Editing an antibody Fv against CutA

The target is the divalent-cation tolerance protein CutA from a Planctomycetota bacterium: MTTEEHKEQRPTPAPGLAAAQAARLVCTSAPDEATAHRLARDLVQARLAACVQCVPGATSIYRWENAVEEAREVLLSIKTRQEQLEAIAAYLAREHPYDLPELVVLTPESLGAEYLAWLLAETET

The starting Fv, with its heavy chain (HC) and light chain (LC) each numbered sequentially: VH: EVQLQQSGAELVRPGASVKLSCTASGFPLTLHHIHWVKQRPEQGLEWIGRINSYYGLTEYDPSFQGKATITADTSSNTAYLELSSLTSEDTAVYYCTRSDYRGDRLFAYWGQGTSVTVSS VL: DIQMTQSPASLSASVGETVTITCRASGNIDNYLAWYQQKQGKSPQLLVYNADNLEDGVPSRFSGSGSGTQYSLKINSLQPEDFGSYYCQHYNWRPPFTFGGGTKLEVK

Computed backbone of the complex, before any changes:
């Protein structure tokens, strides 16, 4: 009786979907649309991102140095890959007007398969 | 309470170097950029540069490239400005400053200033 | 790099007068402009940020205005403590964050 190593494959994503692989989303914010668009254009032109969505109209309410503050912001959603994260962080540290800009990295559970292929191709190093 | 405490006055000779300090209290140096500003006697304010101490990144006004070097020691919560090859044009008061976290109130906090006198 | 042209360089006025100081930027700074007051022998103090927002504790007789490349600081009904030097500064996204040449406000 031969003992065969039992190998289980992970469940395949739903049709038309793929697991994230190296795909990542980076969230940050900007004080106005002109700044958001400048950051977005730089990131895409440098191929640090495949796409950056800029969403105006956010109201941020937060505590800072013992006060609750309120500010209007533009949200940025940066579609990128894992290998570009350090370069994006360095870019934001240098070019973002805030001393402490938001930098939140998310791994999507899945993406549309063709969208993922495009995202990874546009962020090749 | 946010405070920026600067080192004491310096009397130095031309051609020498000097290193000024700016010690932060009430906040960690890694969360805020520190900027340096020069003011010559009876003259206006000149932005020298800034440091992001978490990444060690600096930016300088082009007129201070090669003259000024900004560094930081996050363990002592202290930023430094080194001035090299001193001339009489470097005689000034030097301020360190910190912005608000968003940068929209750029120099809300100022050190008391350090006087540097370059004399032969 | 953006250059700031501030005028006048000096200004004499009496207590109770209203004065206006102007700054022109060499390019659009999108209201990222601050005004500072500096009294003799003291560090500068922030008065106005983002062109028209008063810093906490600044009297309402101070006001900032402007957009694009043209900005002004207005001081209504001057008080004795308002005499000193005034500076504008831009901080629009890229350094250098240059100052205007300053305005010395003296009692007439």
């Amino acid at each position: 009786m031969t003992t065969e190593e039992h190998k289980e494959q992970r469940p395949t994503p739903a049709p038309g979907l793929a697991a994230a692989q190296a795909a990542r989303l980076v969230c940050t914010s900007a004080p106005d649309e002109a700044t958001a668009h400048r950051l977005a254009r730089d990131l895409v032109q440098a191929r640090l991102a495949a796409c950056v969505q800029c969403v105006p109209g956010a109201t941020s309410i937060y505590r800072w140095e013992n006060a609750v503050e309120e500010a209007r912001e533009v949200l940025l959603s940066i579609k990128t890959r894992q290998e570009q994260l350090e370069a994006i962080a360095a870019y934001l540290a240098r070019e973002h007007p805030y001393d402490l800009p938001e930098l939140v990295v998310l791994t999507p559970e899945s993406l549309g398969a063709e969208y993922l292929a495009w995202l990874l191709a546009e962020t090749e190093t | 309470e946010v405070q920026l405490q600067q080192s004491g006055a310096e009397l130095v000779r031309p051609g020498a170097s000097v290193k000024l300090s700016c010690t932060a209290s009430g906040f960690p140096l890694t969360l805020h950029h520190i900027h340096w500003v020069k003011q010559r006697p009876e003259q206006g304010l000149e932005w020298i540069g800034r440091i992001n101490s978490y990444y060690g990144l600096t930016e300088y006004d082009p007129s201070f490239q090669g003259k000024a070097t900004i560094t930081a020691d996050t363990s002592s919560n202290t930023a430094y400005l080194e001035l090299s090859s001193l001339t009489s044009e470097d005689t000034a008061v030097y301020y360190c400053t910190r912005s608000d976290y968003r940068g929209d109130r750029l120099f809300a906090y100022w050190g008391q200033g350090t006087s540097v006198t370059v004399s032969s | 790099d953006i250059q700031m042209t501030q005028s006048p360089a000096s200004l004499s006025a009496s207590v109770g007068e209203t004065v206006t100081i102007t700054c022109r930027a060499s390019g659009n700074i999108d209201n990222y402009l601050a005004w500072y007051q500096q009294k003799q022998g003291k560090s500068p103090q922030l008065l106005v940020y983002n062109a028209d927002n008063l810093e906490d504790g600044v009297p309402s007789r101070f006001s900032g205005s402007g957009s694009g490349t043209q900005y002004s600081l207005k001081i209504n009904s001057l008080q004795p403590e308002d005499f000193g030097s005034y500076y504008c500064q831009h901080y629009n996204w890229r350094p250098p964050f240059t100052f205007g040449g300053g305005t010395k406000l003296e009692v007439k």

Every structure and every effect on binding described here comes from computational prediction, and none has been measured.

1. What does HC H32V + L57A + R102M, one edit in each heavy-chain CDR, do to the starting Fv? Result: It is predicted to bind far more weakly. Originally, HC His32 rests on target Trp64, HC Leu57 on target Ala93 and Arg94, and HC Arg102 on target Tyr62 and Tyr98, hydrogen bonding to Tyr62. The edited Fv cannot be placed reliably, perhaps because several supports go at once. The starting Fv remains the working design.

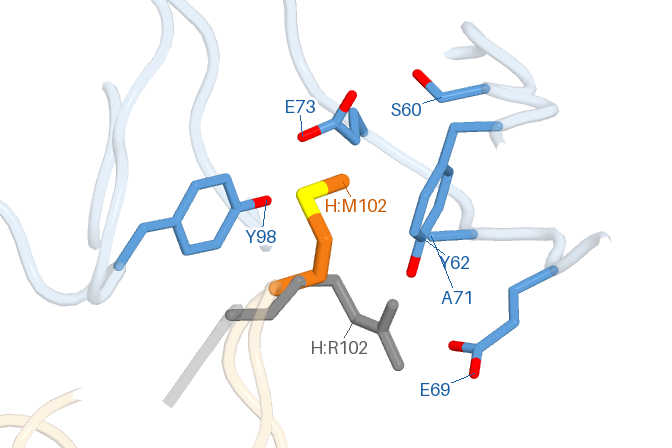
HC R102M, with the old side chain gray, the new one orange, and target residues including Tyr62 and Tyr98 blue. In every panel, a dashed line is a polar contact in that particular model; the description keeps to bonds found in a majority of the models.

2. How does HC L31I + D104E, in CDR-H1 and CDR-H3, fare? Result: The pair is expected to enhance affinity and is carried forward. HC Ile31 keeps leucine's contact with target Leu100 and adds Trp64, while the longer HC Glu104 grazes target Pro31 where aspartate had no stable partner. HC His32, Tyr101 and Arg102 also gain hydrogen bonds, so the benefit may be spread across the loops.

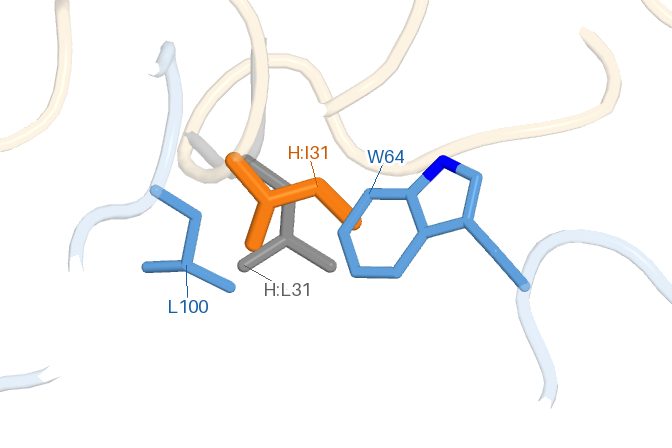
HC L31I beside target Trp64 and Leu100.

3. What follows from HC Y101I + LC W93Y, in the two CDR3 loops? Result: This is predicted to be harmless but no improvement, so it is not kept. HC Ile101 retains packing on target Trp64 and Leu100 and a main-chain bond to Asp99, giving up Tyr62 and the hydrogen bond to Leu100. LC Tyr93 keeps target Arg38 but loses Leu39, Glu95 and Pro97. The larger side chains' extra contacts appear dispensable.

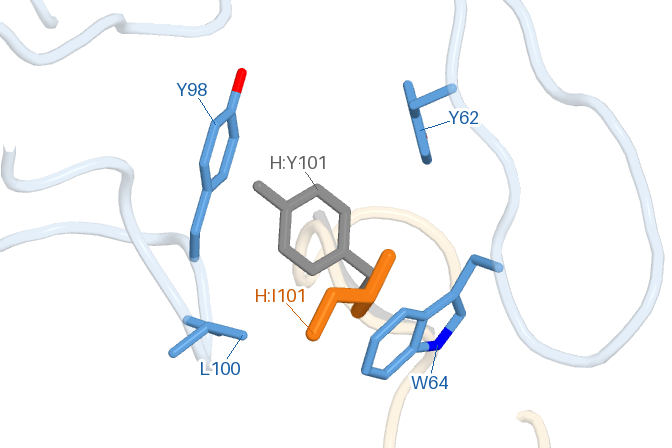
HC Y101I with target Tyr62, Trp64, Tyr98 and Leu100.

4. What about HC E59Q + Y101I, in CDR-H2 and CDR-H3? Result: Expected affinity is about the same, and the working design stands. HC Gln59 replaces a salt bridge to target Arg94 with packing and a hydrogen bond to its backbone, which may compensate for the lost charge. HC Ile101 again holds target Trp64, Asp99 and Leu100 while releasing Tyr62.

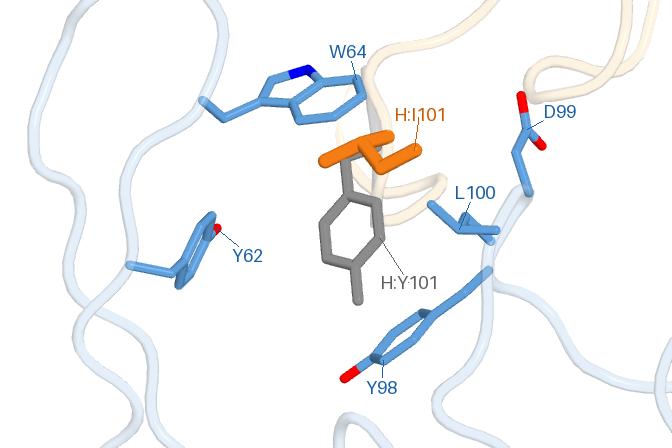
HC Y101I near target Trp64, Asp99 and Leu100.

5. How does the working design respond to HC R105N + F107Y + Y109H, all in CDR-H3? Result: The set is predicted to be harmful and is dropped. HC Asn105 only brushes target Pro97 and Asp99, where arginine had no lasting contact. HC position 107 stays unengaged, and 109 still just grazes target Glu65. The new polar groups find no steady target partners, and hydrogen bonds shuffle elsewhere without clearly explaining the decline.

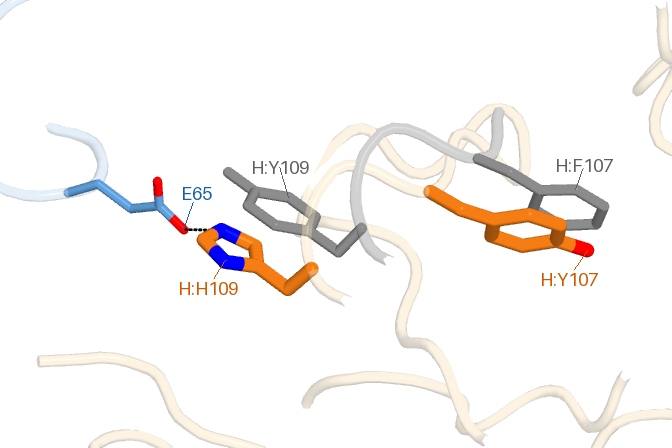
HC Y109H and F107Y with target Glu65.

6. What is the effect of HC F27R + HC T58D + LC N92E, in CDR-H1, CDR-H2 and CDR-L3? Result: These edits are expected to reduce affinity greatly and are discarded. Beforehand, HC Phe27 skims target Glu65, HC Thr58 has no stable target partner, and LC Asn92 hydrogen bonds to target Arg38. Each edit introduces a charge, but with no dependable model of the new complex, the cause remains open.

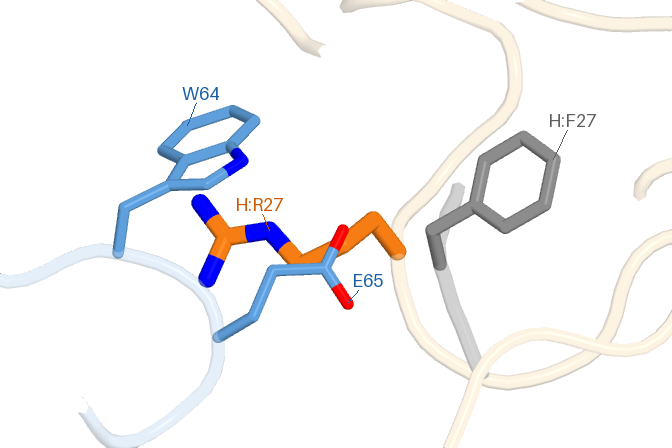
HC F27R with target Trp64 and Glu65.

7. What happens with HC S99L + LC W93Y, in CDR-H3 and CDR-L3? Result: This design is predicted to bind more tightly and becomes the working design. HC Leu99 lacks the hydroxyl that bonded to target Asp99, and LC Tyr93 keeps only target Arg38 of tryptophan's partners. These local losses do not explain the gain, which may come from an accompanying shift in how the Fv sits. HC His33 gains a hydrogen bond to target Asp99, and HC Tyr101 leaves target Tyr62 and meets Pro31.

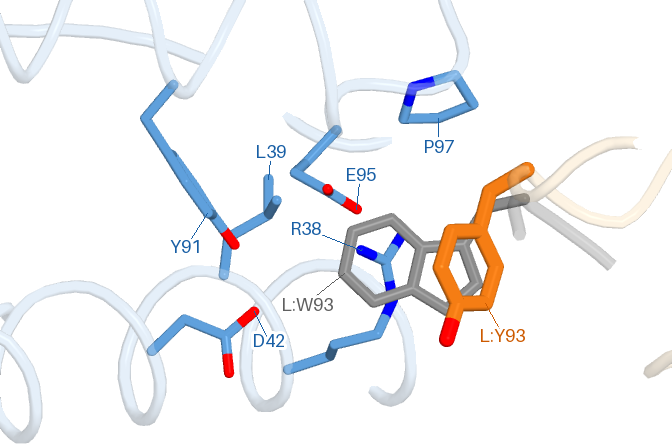
LC W93Y among target Arg38, Leu39, Glu95 and Pro97.

8. What does HC R105N + F107Y + Y109H do in this working design's CDR-H3? Result: The set is predicted to be helpful and is kept. HC Asn105 exchanges arginine's salt bridge to target Glu69 for hydrogen bonds to Tyr62 and the Glu70 backbone. HC Phe107 already lies against target Trp64 and Glu69, and tyrosine adds hydrogen bonds to Tyr62 and Glu69. HC His109 turns a glancing contact with target Glu65 into a hydrogen bond, and HC Glu104 gains a salt bridge to target Arg72. The contrast with design 5 suggests that the shift brought partners within reach of these polar groups.

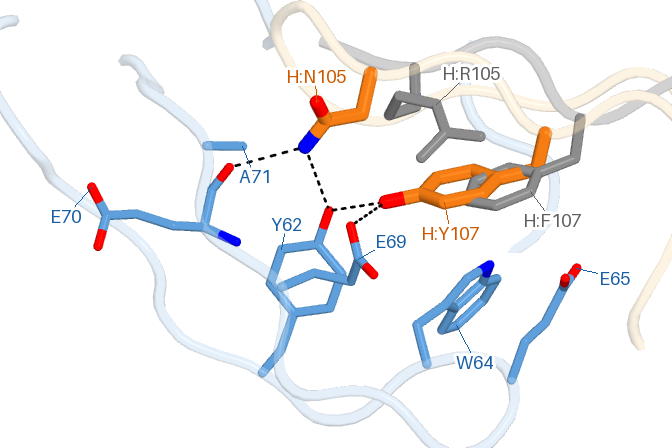
HC F107Y and R105N with target Tyr62, Trp64, Glu69 and Glu70.

9. How do two CDR-H3 valines, HC E104V + Y107V, compare? Result: Weaker binding is predicted, so neither is kept. HC Glu104 had engaged target Ala71 and Arg72, and HC Tyr107 target Tyr62, Trp64 and Glu69. Neither valine maintains a target contact, plausibly because its side chain is short and cannot hydrogen bond.

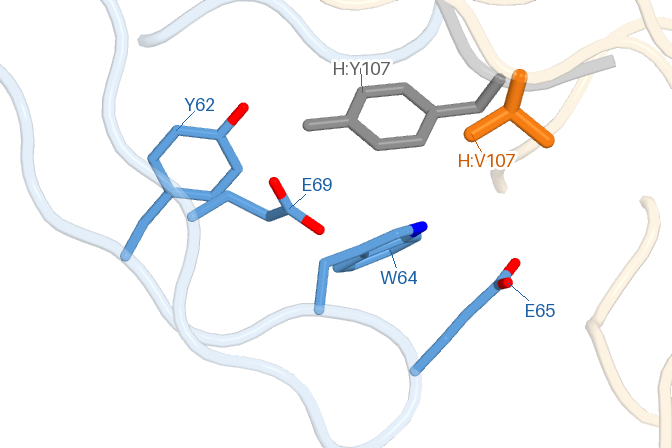
HC Y107V with target Tyr62, Trp64, Glu65 and Glu69.

10. What comes of HC I31L + Y101I, a CDR-H1 reversion with a CDR-H3 edit? Result: The pair is expected to enhance affinity, and both enter the working design. HC position 31 touches target Leu100 either way. HC Ile101 keeps target Tyr98 but lets go of Pro31 and Pro97, while HC Asp100 settles against target Trp64 and HC Tyr107 against target Tyr62. A smaller residue may help the loop seat in the shifted arrangement, though neither edit is tested alone.

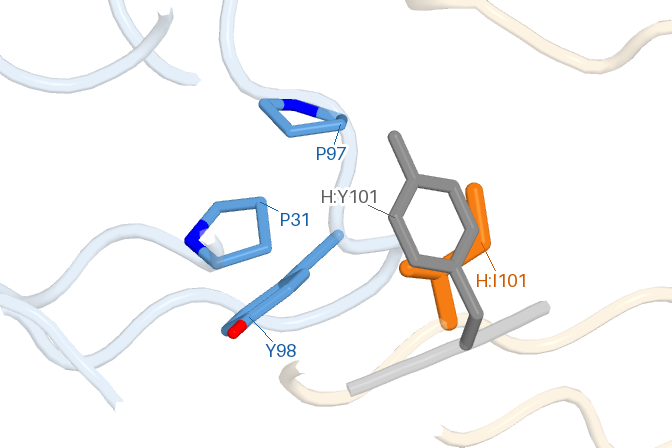
HC Y101I beside target Pro31, Pro97 and Tyr98.

11. How does HC I101W + HC N105H + LC Y32K, in CDR-H3 and CDR-L1, fare? Result: It is predicted to be very harmful and is set aside. HC Trp101 meets target Pro31 and Pro97 instead of Tyr98, and HC His105 loses the bond to target Tyr62. LC Lys32 forms a salt bridge with target Asp32 but forfeits tyrosine's packing on Pro31 and Asp32. HC Glu104 and Tyr107 lose interactions too, suggesting a wider disturbance of CDR-H3.

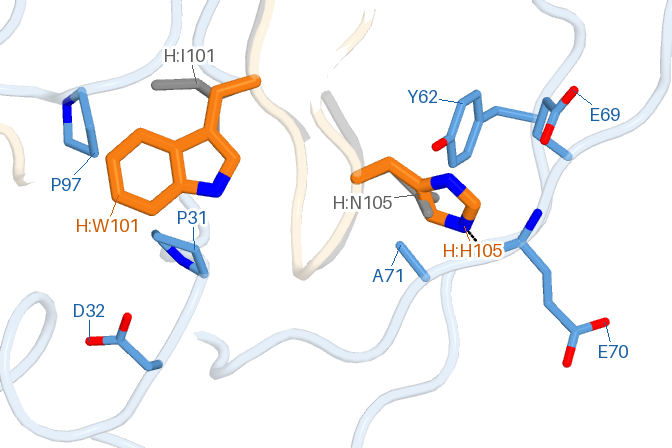
HC I101W and N105H with target Pro31, Tyr62, Glu70 and Pro97.

12. What does HC R98N + Y107I, on either side of CDR-H3, do? Result: Much weaker binding is predicted, and the working design is unchanged. Neutral HC Asn98 loses the salt bridge to target Glu65. HC Ile107 lies against target Trp64 and Glu65 but lacks tyrosine's hydrogen bonds to Tyr62 and Glu69. Nonpolar contact seems a poor substitute on this acidic stretch, although either edit could dominate.

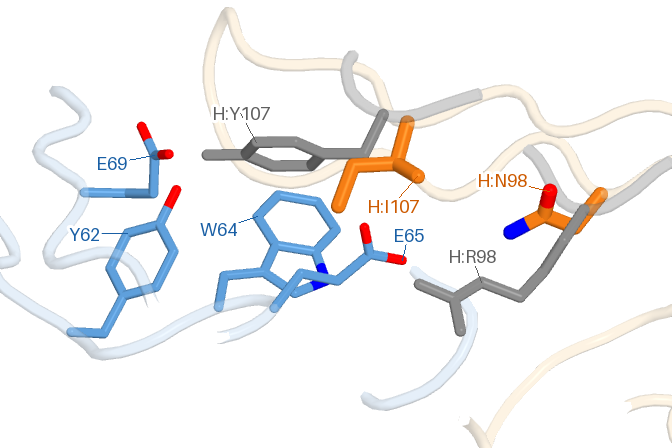
HC Y107I and R98N near target Tyr62, Trp64, Glu65 and Glu69.

13. What about HC Y107A + LC Y93R, in the CDR3 loops? Result: The pair is expected to reduce affinity sharply and is not adopted. HC Ala107 retains only a faint touch on target Trp64. LC Arg93 leaves target Arg38 for a salt bridge to Asp32 and a hydrogen bond to Thr35, while HC Glu104 loses its bridge to target Arg72. Removing the ring at HC 107 may cost more than the new bonds return.

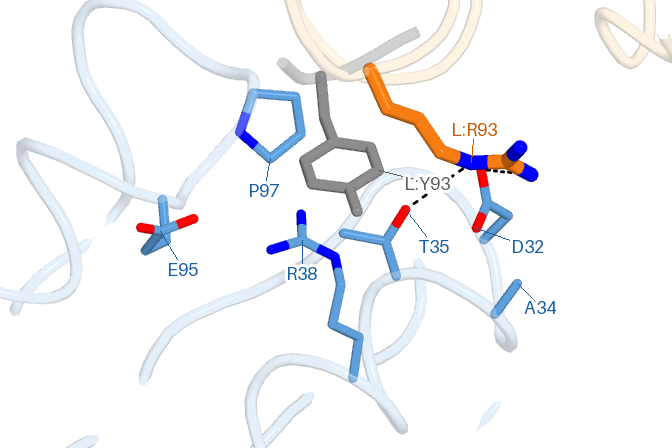
LC Y93R with target Asp32, Thr35 and Arg38.

14. What follows from HC Y55E + R102H, in CDR-H2 and CDR-H3? Result: This design is predicted to bind far more weakly and is dropped. HC Glu55 still touches target Ala93, now placing a charge by a nonpolar residue. HC His102 keeps arginine's packing on target Tyr62, Glu73 and Tyr98, but the salt bridge to Glu73 becomes a hydrogen bond. Either change could matter, as could the lost backbone bond from HC His33 to target Asp99.

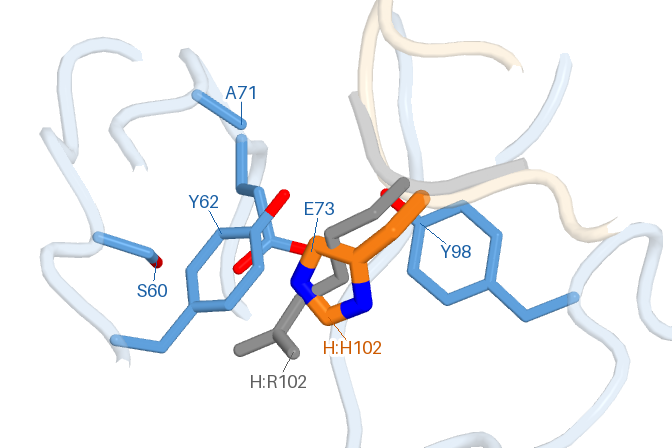
HC R102H among target Tyr62, Glu73 and Tyr98.

15. How does HC D100H + E104Q, replacing two CDR-H3 acids, compare? Result: It is predicted to be harmless, with no gain, and is not carried forward. HC His100 stays on target Trp64 and removes a negative charge near target Asp99. HC Gln104 loses the salt bridge to target Arg72 but bonds to the backbones of Arg72 and Pro31. Reduced repulsion may offset reduced attraction.

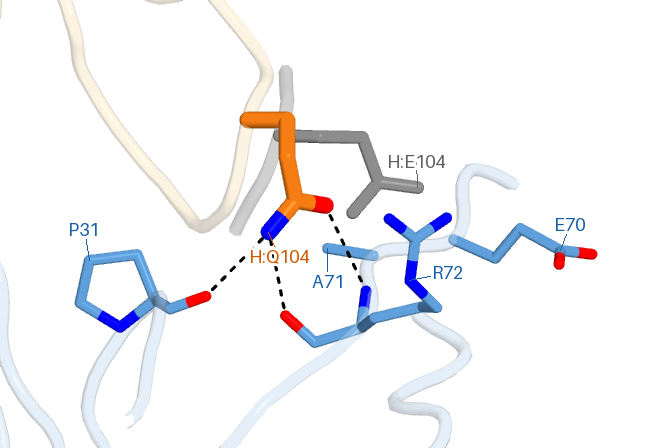
HC E104Q with target Pro31, Glu70, Ala71 and Arg72.

16. What is the effect of adjacent CDR-H3 aromatics, HC D100Y + I101W? Result: They are expected to reduce affinity, so the working design stands. HC Tyr100 lies against target Trp64 and Asp99 without aspartate's like charge, while HC Trp101 again trades target Tyr98 for Pro31 and Pro97. HC Tyr107 loses packing on target Tyr62, and HC His109 its bond to target Glu65. The added bulk may unseat the loop's far end.

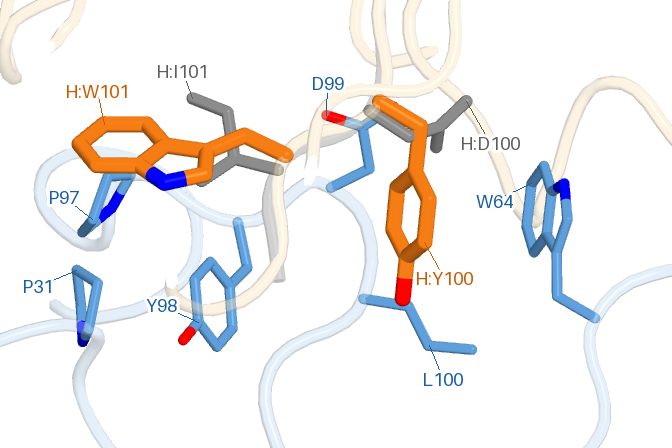
HC D100Y and I101W with target Pro31, Trp64, Pro97 and Asp99.

The best overall is design 10, predicted to bind far more tightly than the start. It carries HC S99L + Y101I + D104E + R105N + F107Y + Y109H and LC W93Y: VH: EVQLQQSGAELVRPGASVKLSCTASGFPLTLHHIHWVKQRPEQGLEWIGRINSYYGLTEYDPSFQGKATITADTSSNTAYLELSSLTSEDTAVYYCTRLDIRGENLYAHWGQGTSVTVSS VL: DIQMTQSPASLSASVGETVTITCRASGNIDNYLAWYQQKQGKSPQLLVYNADNLEDGVPSRFSGSGSGTQYSLKINSLQPEDFGSYYCQHYNYRPPFTFGGGTKLEVK

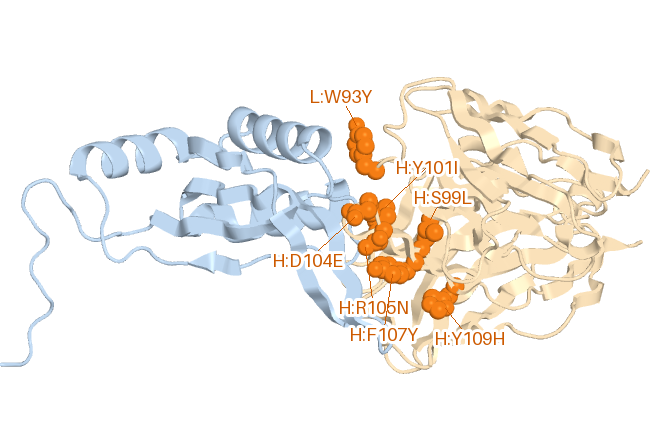
The final complex, with the target pale blue, the binder pale orange and side chains that differ from the start as orange spheres.

Against CutA, the predictions favor an interface carried by CDR-H3. They favor arginines at HC 98 and 102, paired with target Glu65 and Glu73, and tyrosine at HC 107, combining packing and hydrogen bonds around target Tyr62, Trp64 and Glu69. Polar side chains suit HC 104, 105 and 109, facing target Arg72, Tyr62 and Glu65 respectively, though the charge at 104 may be dispensable. The edits at HC 105, 107 and 109 help as a set only once HC Leu99 and LC Tyr93 are present. A medium-sized nonpolar residue suits HC 101, against target Tyr98. Around this core, HC His33 holds target Asp99, HC Tyr55 covers target Ala93, and LC Tyr32 and Tyr93 meet target Asp32 and Arg38.

The predictions disfavor designs with tryptophan at HC 101, an aliphatic residue at HC 107, either of those arginines replaced, or charges substituted for the surrounding tyrosines. Because the edits came in groups, each of these preferences is an inference.